Interviewer: The target is a PilZ domain-containing protein from Nitrospirota: MEGRKHTRFAVQLPVSFSGDQLSDGGTILNVSAEGCAITSDTVVGVAVYLQLTMQLREREEPVQVDLAAVRWVSKSRFGVEFIKIRPEEGERLKKFVKVLESTT

The starting minibinder is: SEAEDLIKQIEKEKDPDILLDLIYSLAQILEEENPEKLKEFVKSITEEKYKKNAKELLKEFKKQPPFRRAYNYLEKALQ

Here is the predicted structure of the unmutated complex.
């Protein structure tokens, strides 16, 4: 194992997600440049693919993730890996994570 | 409970990146909900199988206030 390249940070931020035959909202509980954990009342399955809309900063446009894969599920929580993100959205995400790193 | 389900998943997970994410999320839950179980869990992951993951988590938790207990338990267990 080469170790984790992207540090995780504990947060509480709004998110909406959609996929084949599902669409709902939830709360991001931790986040990195590569993925996040979400709590929601909607049950998702492992290996499901989602689009995400993450409200990372107050008064900014949400960050869009075009494709995220559900890697684990535990009751109302699930973790995703970001698979496809547009370059400008990825830069916004990376800047947000750097802000979290500098304020911890 | 979510914590019990995460423990079961951690025991069988073989992907090291997913494993670390599961352990992080479990520590996050236990820090808030059950500090005694957190202490127990932290000791178990500083043993043989998960020791590399525990050392990485120690670095991640060091500067994050929501993980103050997890950091202290890990530091003591890793000596």
């Amino acid at each position: 194992m080469e170790g984790r390249k992207h540090t995780r940070f504990a947060v509480q931020l709004p998110v909406s997600f959609s996929g084949d035959q599902l669409s709902d909202g939830g709360t991001i509980l931790n986040v990195s440049a590569e993925g996040c954990a979400i709590t929601s009342d909607t049950v998702v399955g492992v290996a499901v693919y989602l689009q995400l809309t993450m409200q990372l900063r107050e008064r900014e446009e949400p960050v869009q993730v075009d494709l995220a894969a559900v890697r684990w599920v535990s009751k109302s929580r699930f973790g995703v890996e970001f698979i496809k993100i547009r370059p400008e959205e990825g830069e916004r995400l990376k800047k947000f994570v750097k802000v979290l790193e500098s304020t911890t | 409970s979510e914590a019990e389900d995460l423990i079961k998943q951690i025991e069988k997970e073989k992907d090291p990146d997913i494993l670390l994410d599961l352990i992080y999320s479990l520590a996050q839950i236990l820090e808030e909900e059950n500090p005694e179980k957190l202490k127990e869990f932290v000791k178990s992951i500083t043993e043989e199988k998960y020791k590399k993951n525990a050392k990485e988590l120690l670095k991640e938790f060091k500067k994050q206030p929501p993980f103050r207990r997890a950091y202290n338990y890990l530091e003591k267990a890793l000596q």

All structures and binding outcomes here are model predictions, and experiments might show something different.

Does Glu2 to Trp, in the binder's first helix, weaken or strengthen the association?

Designer: It greatly weakens the predicted association. Glu2 forms a salt bridge with target Arg77 and hydrogen bonds around the Ser74 to Arg77 turn. With Trp, the binder has no reliable placement, so contacts can't explain the loss. The starting sequence remains the working design.

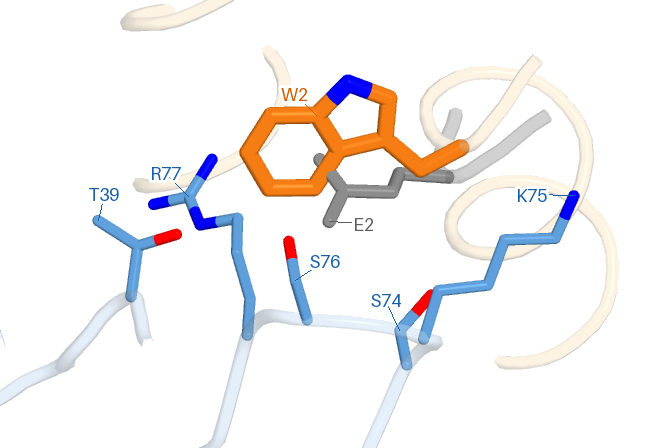
Binder Glu2 to Trp beside target Ser74, Ser76 and Arg77, with the old side chain gray, the new one orange and target residues blue. These views use one predicted model apiece and draw its polar contacts as dashes; the text follows the consensus of the predictions, so the two can differ.

Interviewer: Which way does Glu56 to Ile, in the fourth helix, shift affinity?

Designer: Upward, by prediction, so it joins the working design. Ile still rests against target Gly3, although binder positions 56 and 20 lose hydrogen bonds to target Arg4. A nonpolar side chain may suit this exposed stretch of backbone better.

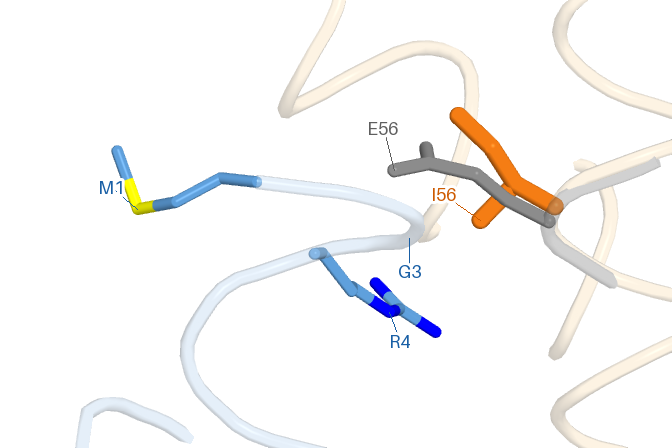
Binder Glu56 to Ile near target Gly3 and Arg4.

Interviewer: Is a candidate with Ile18 to Ala and Leu22 to Val in the second helix, plus Glu60 to Ala in the fourth, worse at binding?

Designer: Yes, it's predicted to be worse. Ala18 gives up target Arg71 and Trp72, though Val22 still reaches Trp72. Ala60 loses the salt bridge to target Arg4 and contact with Thr7. Shortening probably strips away useful contact, but no single mutation can be blamed.

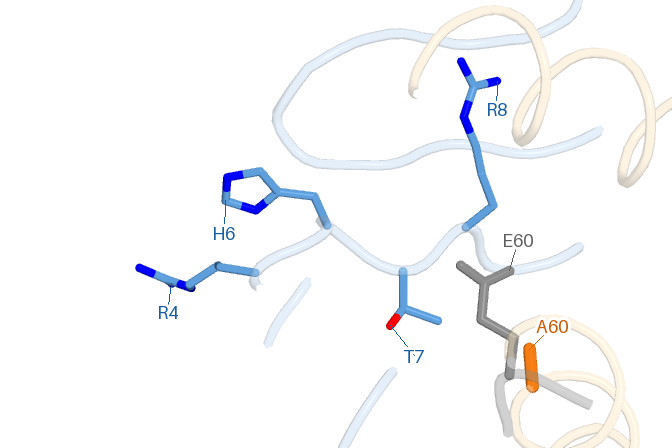
Binder Glu60 to Ala near target Arg4 and Thr7.

Interviewer: Will Tyr24 to Trp, in the second helix, let the binder engage more strongly?

Designer: No, about as strongly in the model, so Tyr stays. Trp adds packing against target Ala10 but loses Tyr's hydrogen bonds to the Arg8 and Ala10 backbone. Those changes may offset each other.

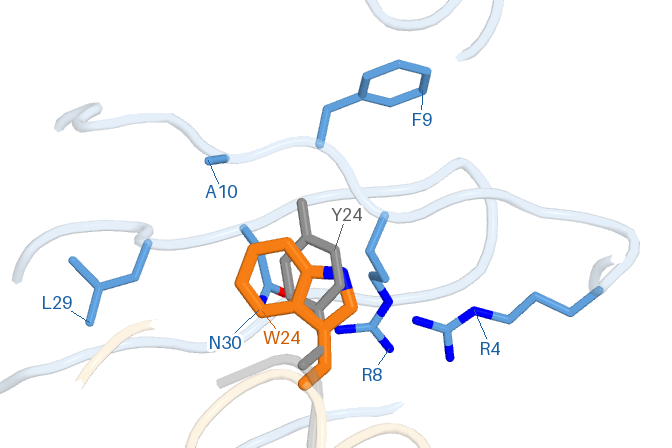
Binder Tyr24 to Trp among target Arg8, Phe9, Ala10 and Asn30.

Interviewer: Is Glu2 to Arg a gain, a loss or neutral?

Designer: A predicted loss. The salt bridge with target Arg77 gives way to neighboring positive charges, which plausibly repel. Binder Asp5 also loses its hydrogen bond to target Ser74.

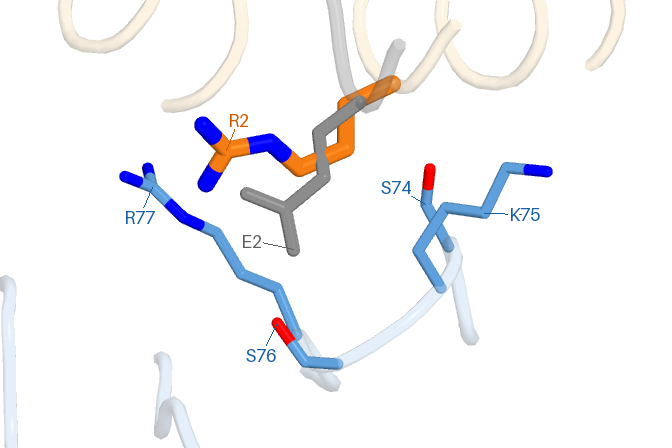
Binder Glu2 to Arg near target Lys75 and Arg77.

Interviewer: Suppose Tyr24 to Phe is introduced. Is binding predicted to drop?

Designer: No, it's predicted to rise, and Phe is kept. The ring still lies against target Arg8, Phe9 and Asn30. The hydroxyl's hydrogen bonds disappear, but binder Gln64 picks up one to the target's Ala10 backbone, perhaps making the hydroxyl dispensable.

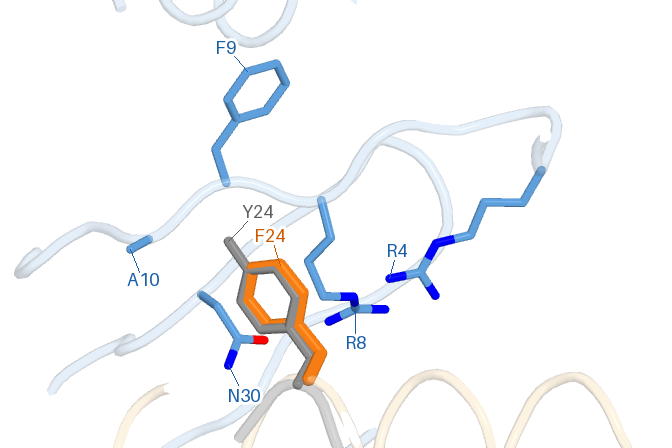
Binder Tyr24 to Phe among target Arg8, Phe9, Ala10 and Asn30.

Interviewer: Do Ser1 to Thr at the binder's tip, Phe24 to Leu and Ile56 to Ser together weaken or strengthen binding?

Designer: They weaken predicted binding sharply. Leu24 keeps target Arg8 but loses Phe9 and Asn30, while Ser56 lets go of target Gly3 and Arg4. Position 1 only grazes target Lys75 either way. Lost packing is a likely cause, though each mutation's share is unknown.

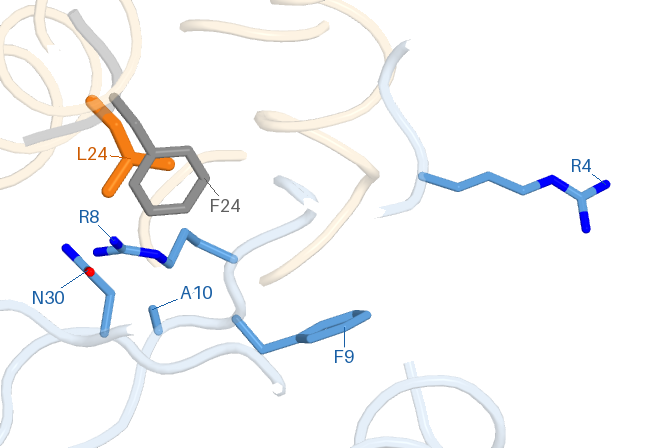
Binder Phe24 to Leu near target Arg8, Phe9 and Asn30.

Interviewer: Where does affinity go with Ser25 to Thr and Leu26 to Ala in the second helix, plus Lys63 to Asn in a loop?

Designer: It's expected to rise, and all three carry forward. Like Ser, Thr25 hydrogen-bonds to target Asn30 and touches Trp72. Position 26 still has no lasting target contact, and Asn63 still meets target Thr104. These unchanged contacts don't explain the gain.

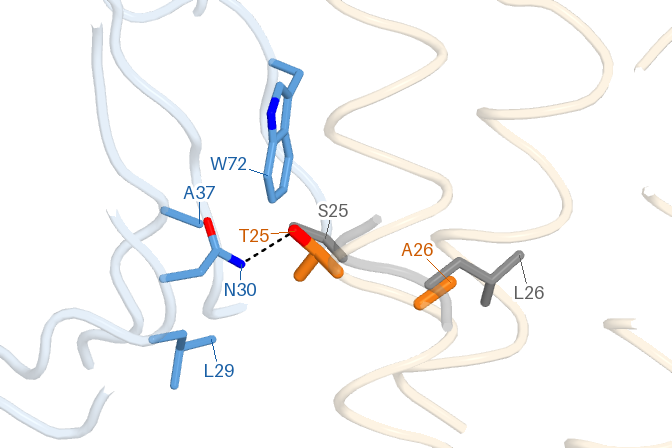
Binder Ser25 to Thr and Leu26 to Ala, with target Asn30 and Trp72.

Interviewer: Is Asn63 to Ser worse than the working design?

Designer: No, their predicted binding is comparable, and Asn stays. Both small polar side chains touch target Thr104, suggesting some tolerance here.

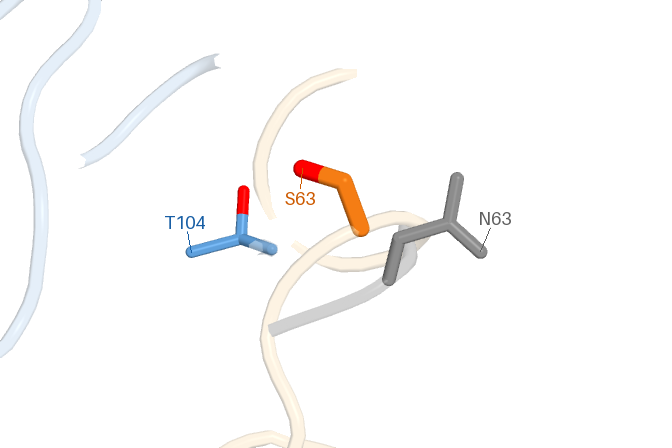
Binder Asn63 to Ser beside target Thr104.

Interviewer: Will Ile56 to Val make the binder hold more tightly?

Designer: No, the modelled hold is similar, so Ile remains. Val is also branched and nonpolar, and covers target Gly3 and Arg4 despite being a carbon smaller.

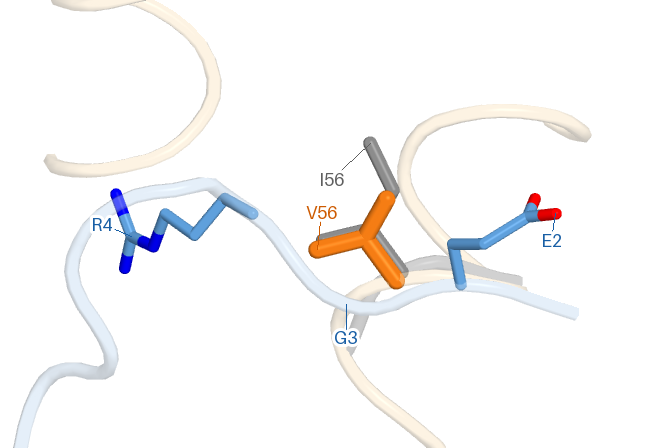
Binder Ile56 to Val beside target Gly3 and Arg4.

Interviewer: How would you label Phe24 to Asp: gain, loss or neutral?

Designer: A loss in computed binding. Asp forms a salt bridge with target Arg4 but abandons Arg8, Phe9 and Asn30. The charge pair apparently can't replace the ring's broad contact.

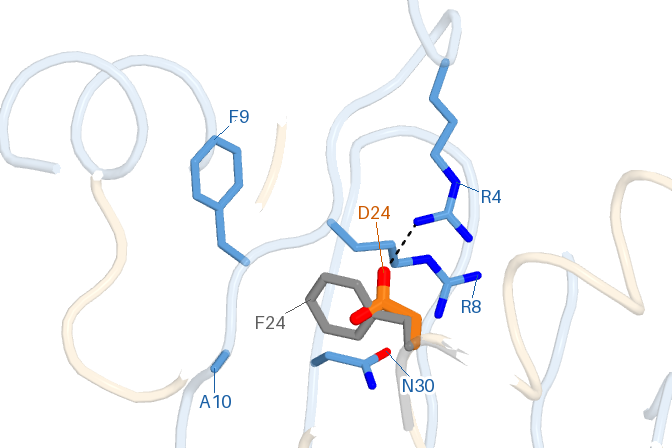
Binder Phe24 to Asp with target Arg4, Arg8, Phe9 and Asn30.

Interviewer: Assume Glu60 to Asp comes with the loop mutations Gln64 to Tyr and Phe67 to Asn. Does predicted binding drop?

Designer: Yes, steeply. The shorter Asp60 pairs with target Lys5 instead of Arg4. Tyr64 loses Gln's hydrogen bonds to the target's Arg8 and Ala10 backbone, and Asn67 scarcely reaches Ala10, where Phe sits snugly. Any of these could contribute.

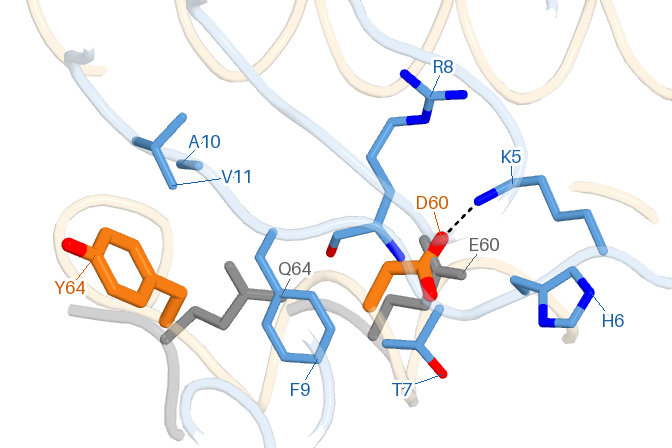
Binder Glu60 to Asp and Gln64 to Tyr along target Lys5 through Val11.

Interviewer: Do Leu6 to Lys in the first helix, with Leu57 to Phe and Glu60 to Leu in the fourth, strengthen or weaken the association?

Designer: They weaken it greatly in the prediction. Lys6 trades packing against target Trp72 and Ser74 for a hydrogen bond to Ser74. Leu60 touches target His6 but loses Glu's salt bridge and backbone hydrogen bond, and Phe57 makes no stable contact. Disturbing two parts of the interface at once may account for the size of the loss.

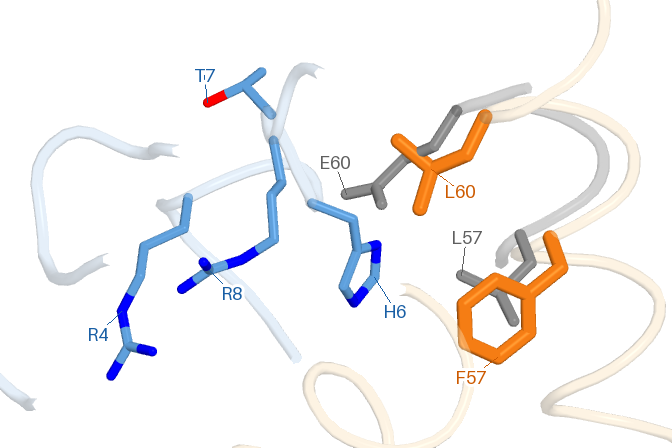
Binder Glu60 to Leu and Leu57 to Phe, with target Arg4, His6 and Arg8.

Interviewer: In which direction does Lys59 to Ala, in the fourth helix, move affinity?

Designer: Neither; predicted affinity is about level, and Lys stays. Lys only brushes the target's Glu2 and Gly3, while Ala settles against that glutamate. The position seems peripheral.

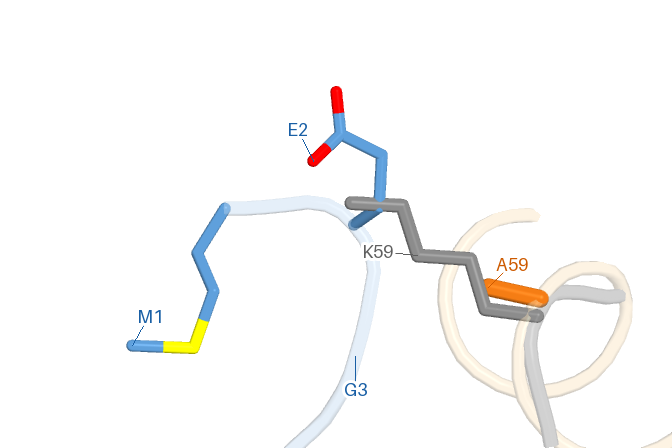
Binder Lys59 to Ala near target Glu2 and Gly3.

Interviewer: Does the binder's Glu2 to Met make a worse candidate?

Designer: No, predicted binding is comparable, and Glu stays. Met loses the salt bridge but lies against target Arg77 and hydrogen-bonds to it through its own backbone. Binder Asp5 also gains a salt bridge to target Lys75. So a negative charge at position 2 appears optional, and a flexible, neutral chain may fit where bulky Trp or positive Arg doesn't.

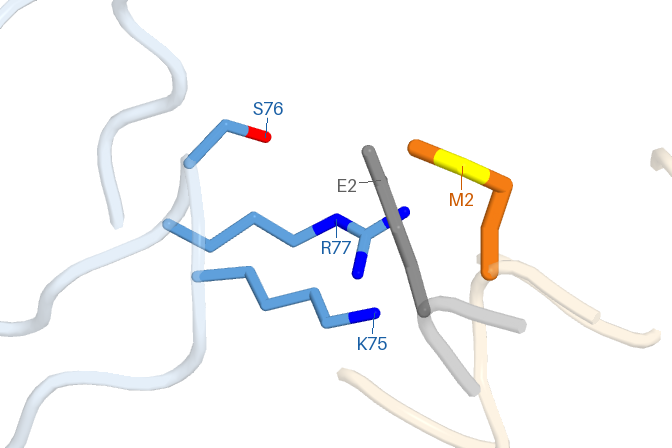
Binder Glu2 to Met near target Lys75, Ser76 and Arg77.

Interviewer: Will Glu33 to Tyr in the second helix, with Ile56 to Arg and Glu60 to Gln, give stronger engagement?

Designer: No, it's modelled as about equal, so none is kept. Tyr33 loses a marginal contact with target Arg77, and Arg56 leaves target Gly3 and Arg4. Gln60 loses the salt bridge but keeps target Thr7 and the hydrogen bond to Arg8's backbone. New contacts, from binder Asp5 to target Lys75 and binder Asp21 to target Arg8, may compensate.

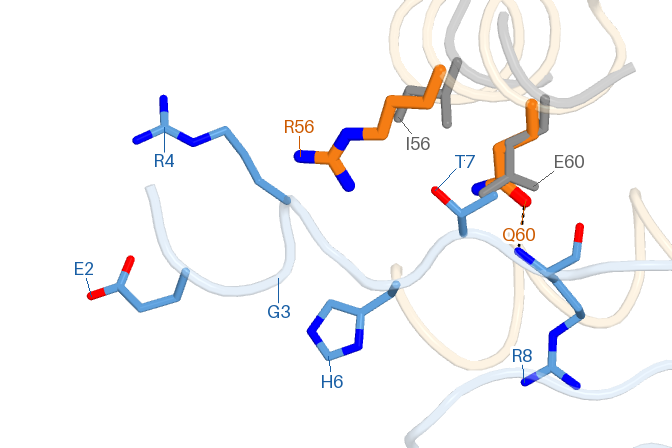
Binder Glu60 to Gln and Ile56 to Arg, with target Gly3, Arg4, Thr7 and Arg8.

Interviewer: Which design is best overall?

Designer: The one carrying Tyr24 to Phe, Ser25 to Thr, Leu26 to Ala, Glu56 to Ile and Lys63 to Asn. It's predicted to bind far better than the start, with a confidently modelled interface: SEAEDLIKQIEKEKDPDILLDLIFTAAQILEEENPEKLKEFVKSITEEKYKKNAKILLKEFKNQPPFRRAYNYLEKALQ

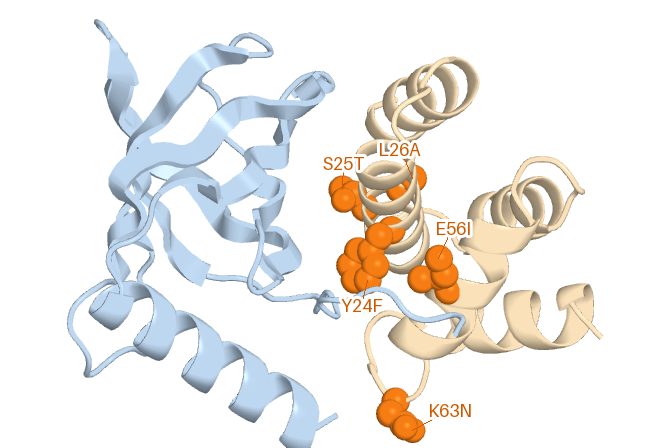
The final complex, with the target pale blue, the binder pale orange and side chains that differ from the start as orange spheres.

Interviewer: What does this target want from a binder?

Designer: The predictions favor an aromatic ring at binder position 24 against target Arg8, Phe9 and Asn30, with Phe ahead of Tyr or Trp. At 56 they favor Ile or Val over Glu, against target Gly3 and Arg4. At 2, either Glu or Met suits target Arg77.

With less certainty, since these positions change only in combinations, they favor nonpolar Leu6, Ile18 and Leu22 around target Trp72, and Glu or Gln at 60 plus Gln64 hydrogen-bonding to the target's backbone around Arg8. The best design also pairs Asp21 with target Arg4 and Arg8, and Thr25 and Gln28 with target Asn30, though their individual worth is untested.

The predictions argue against Trp or Arg at 2, Asp at 24, and combinations that trim the nonpolar contacts or remove those backbone hydrogen bonds.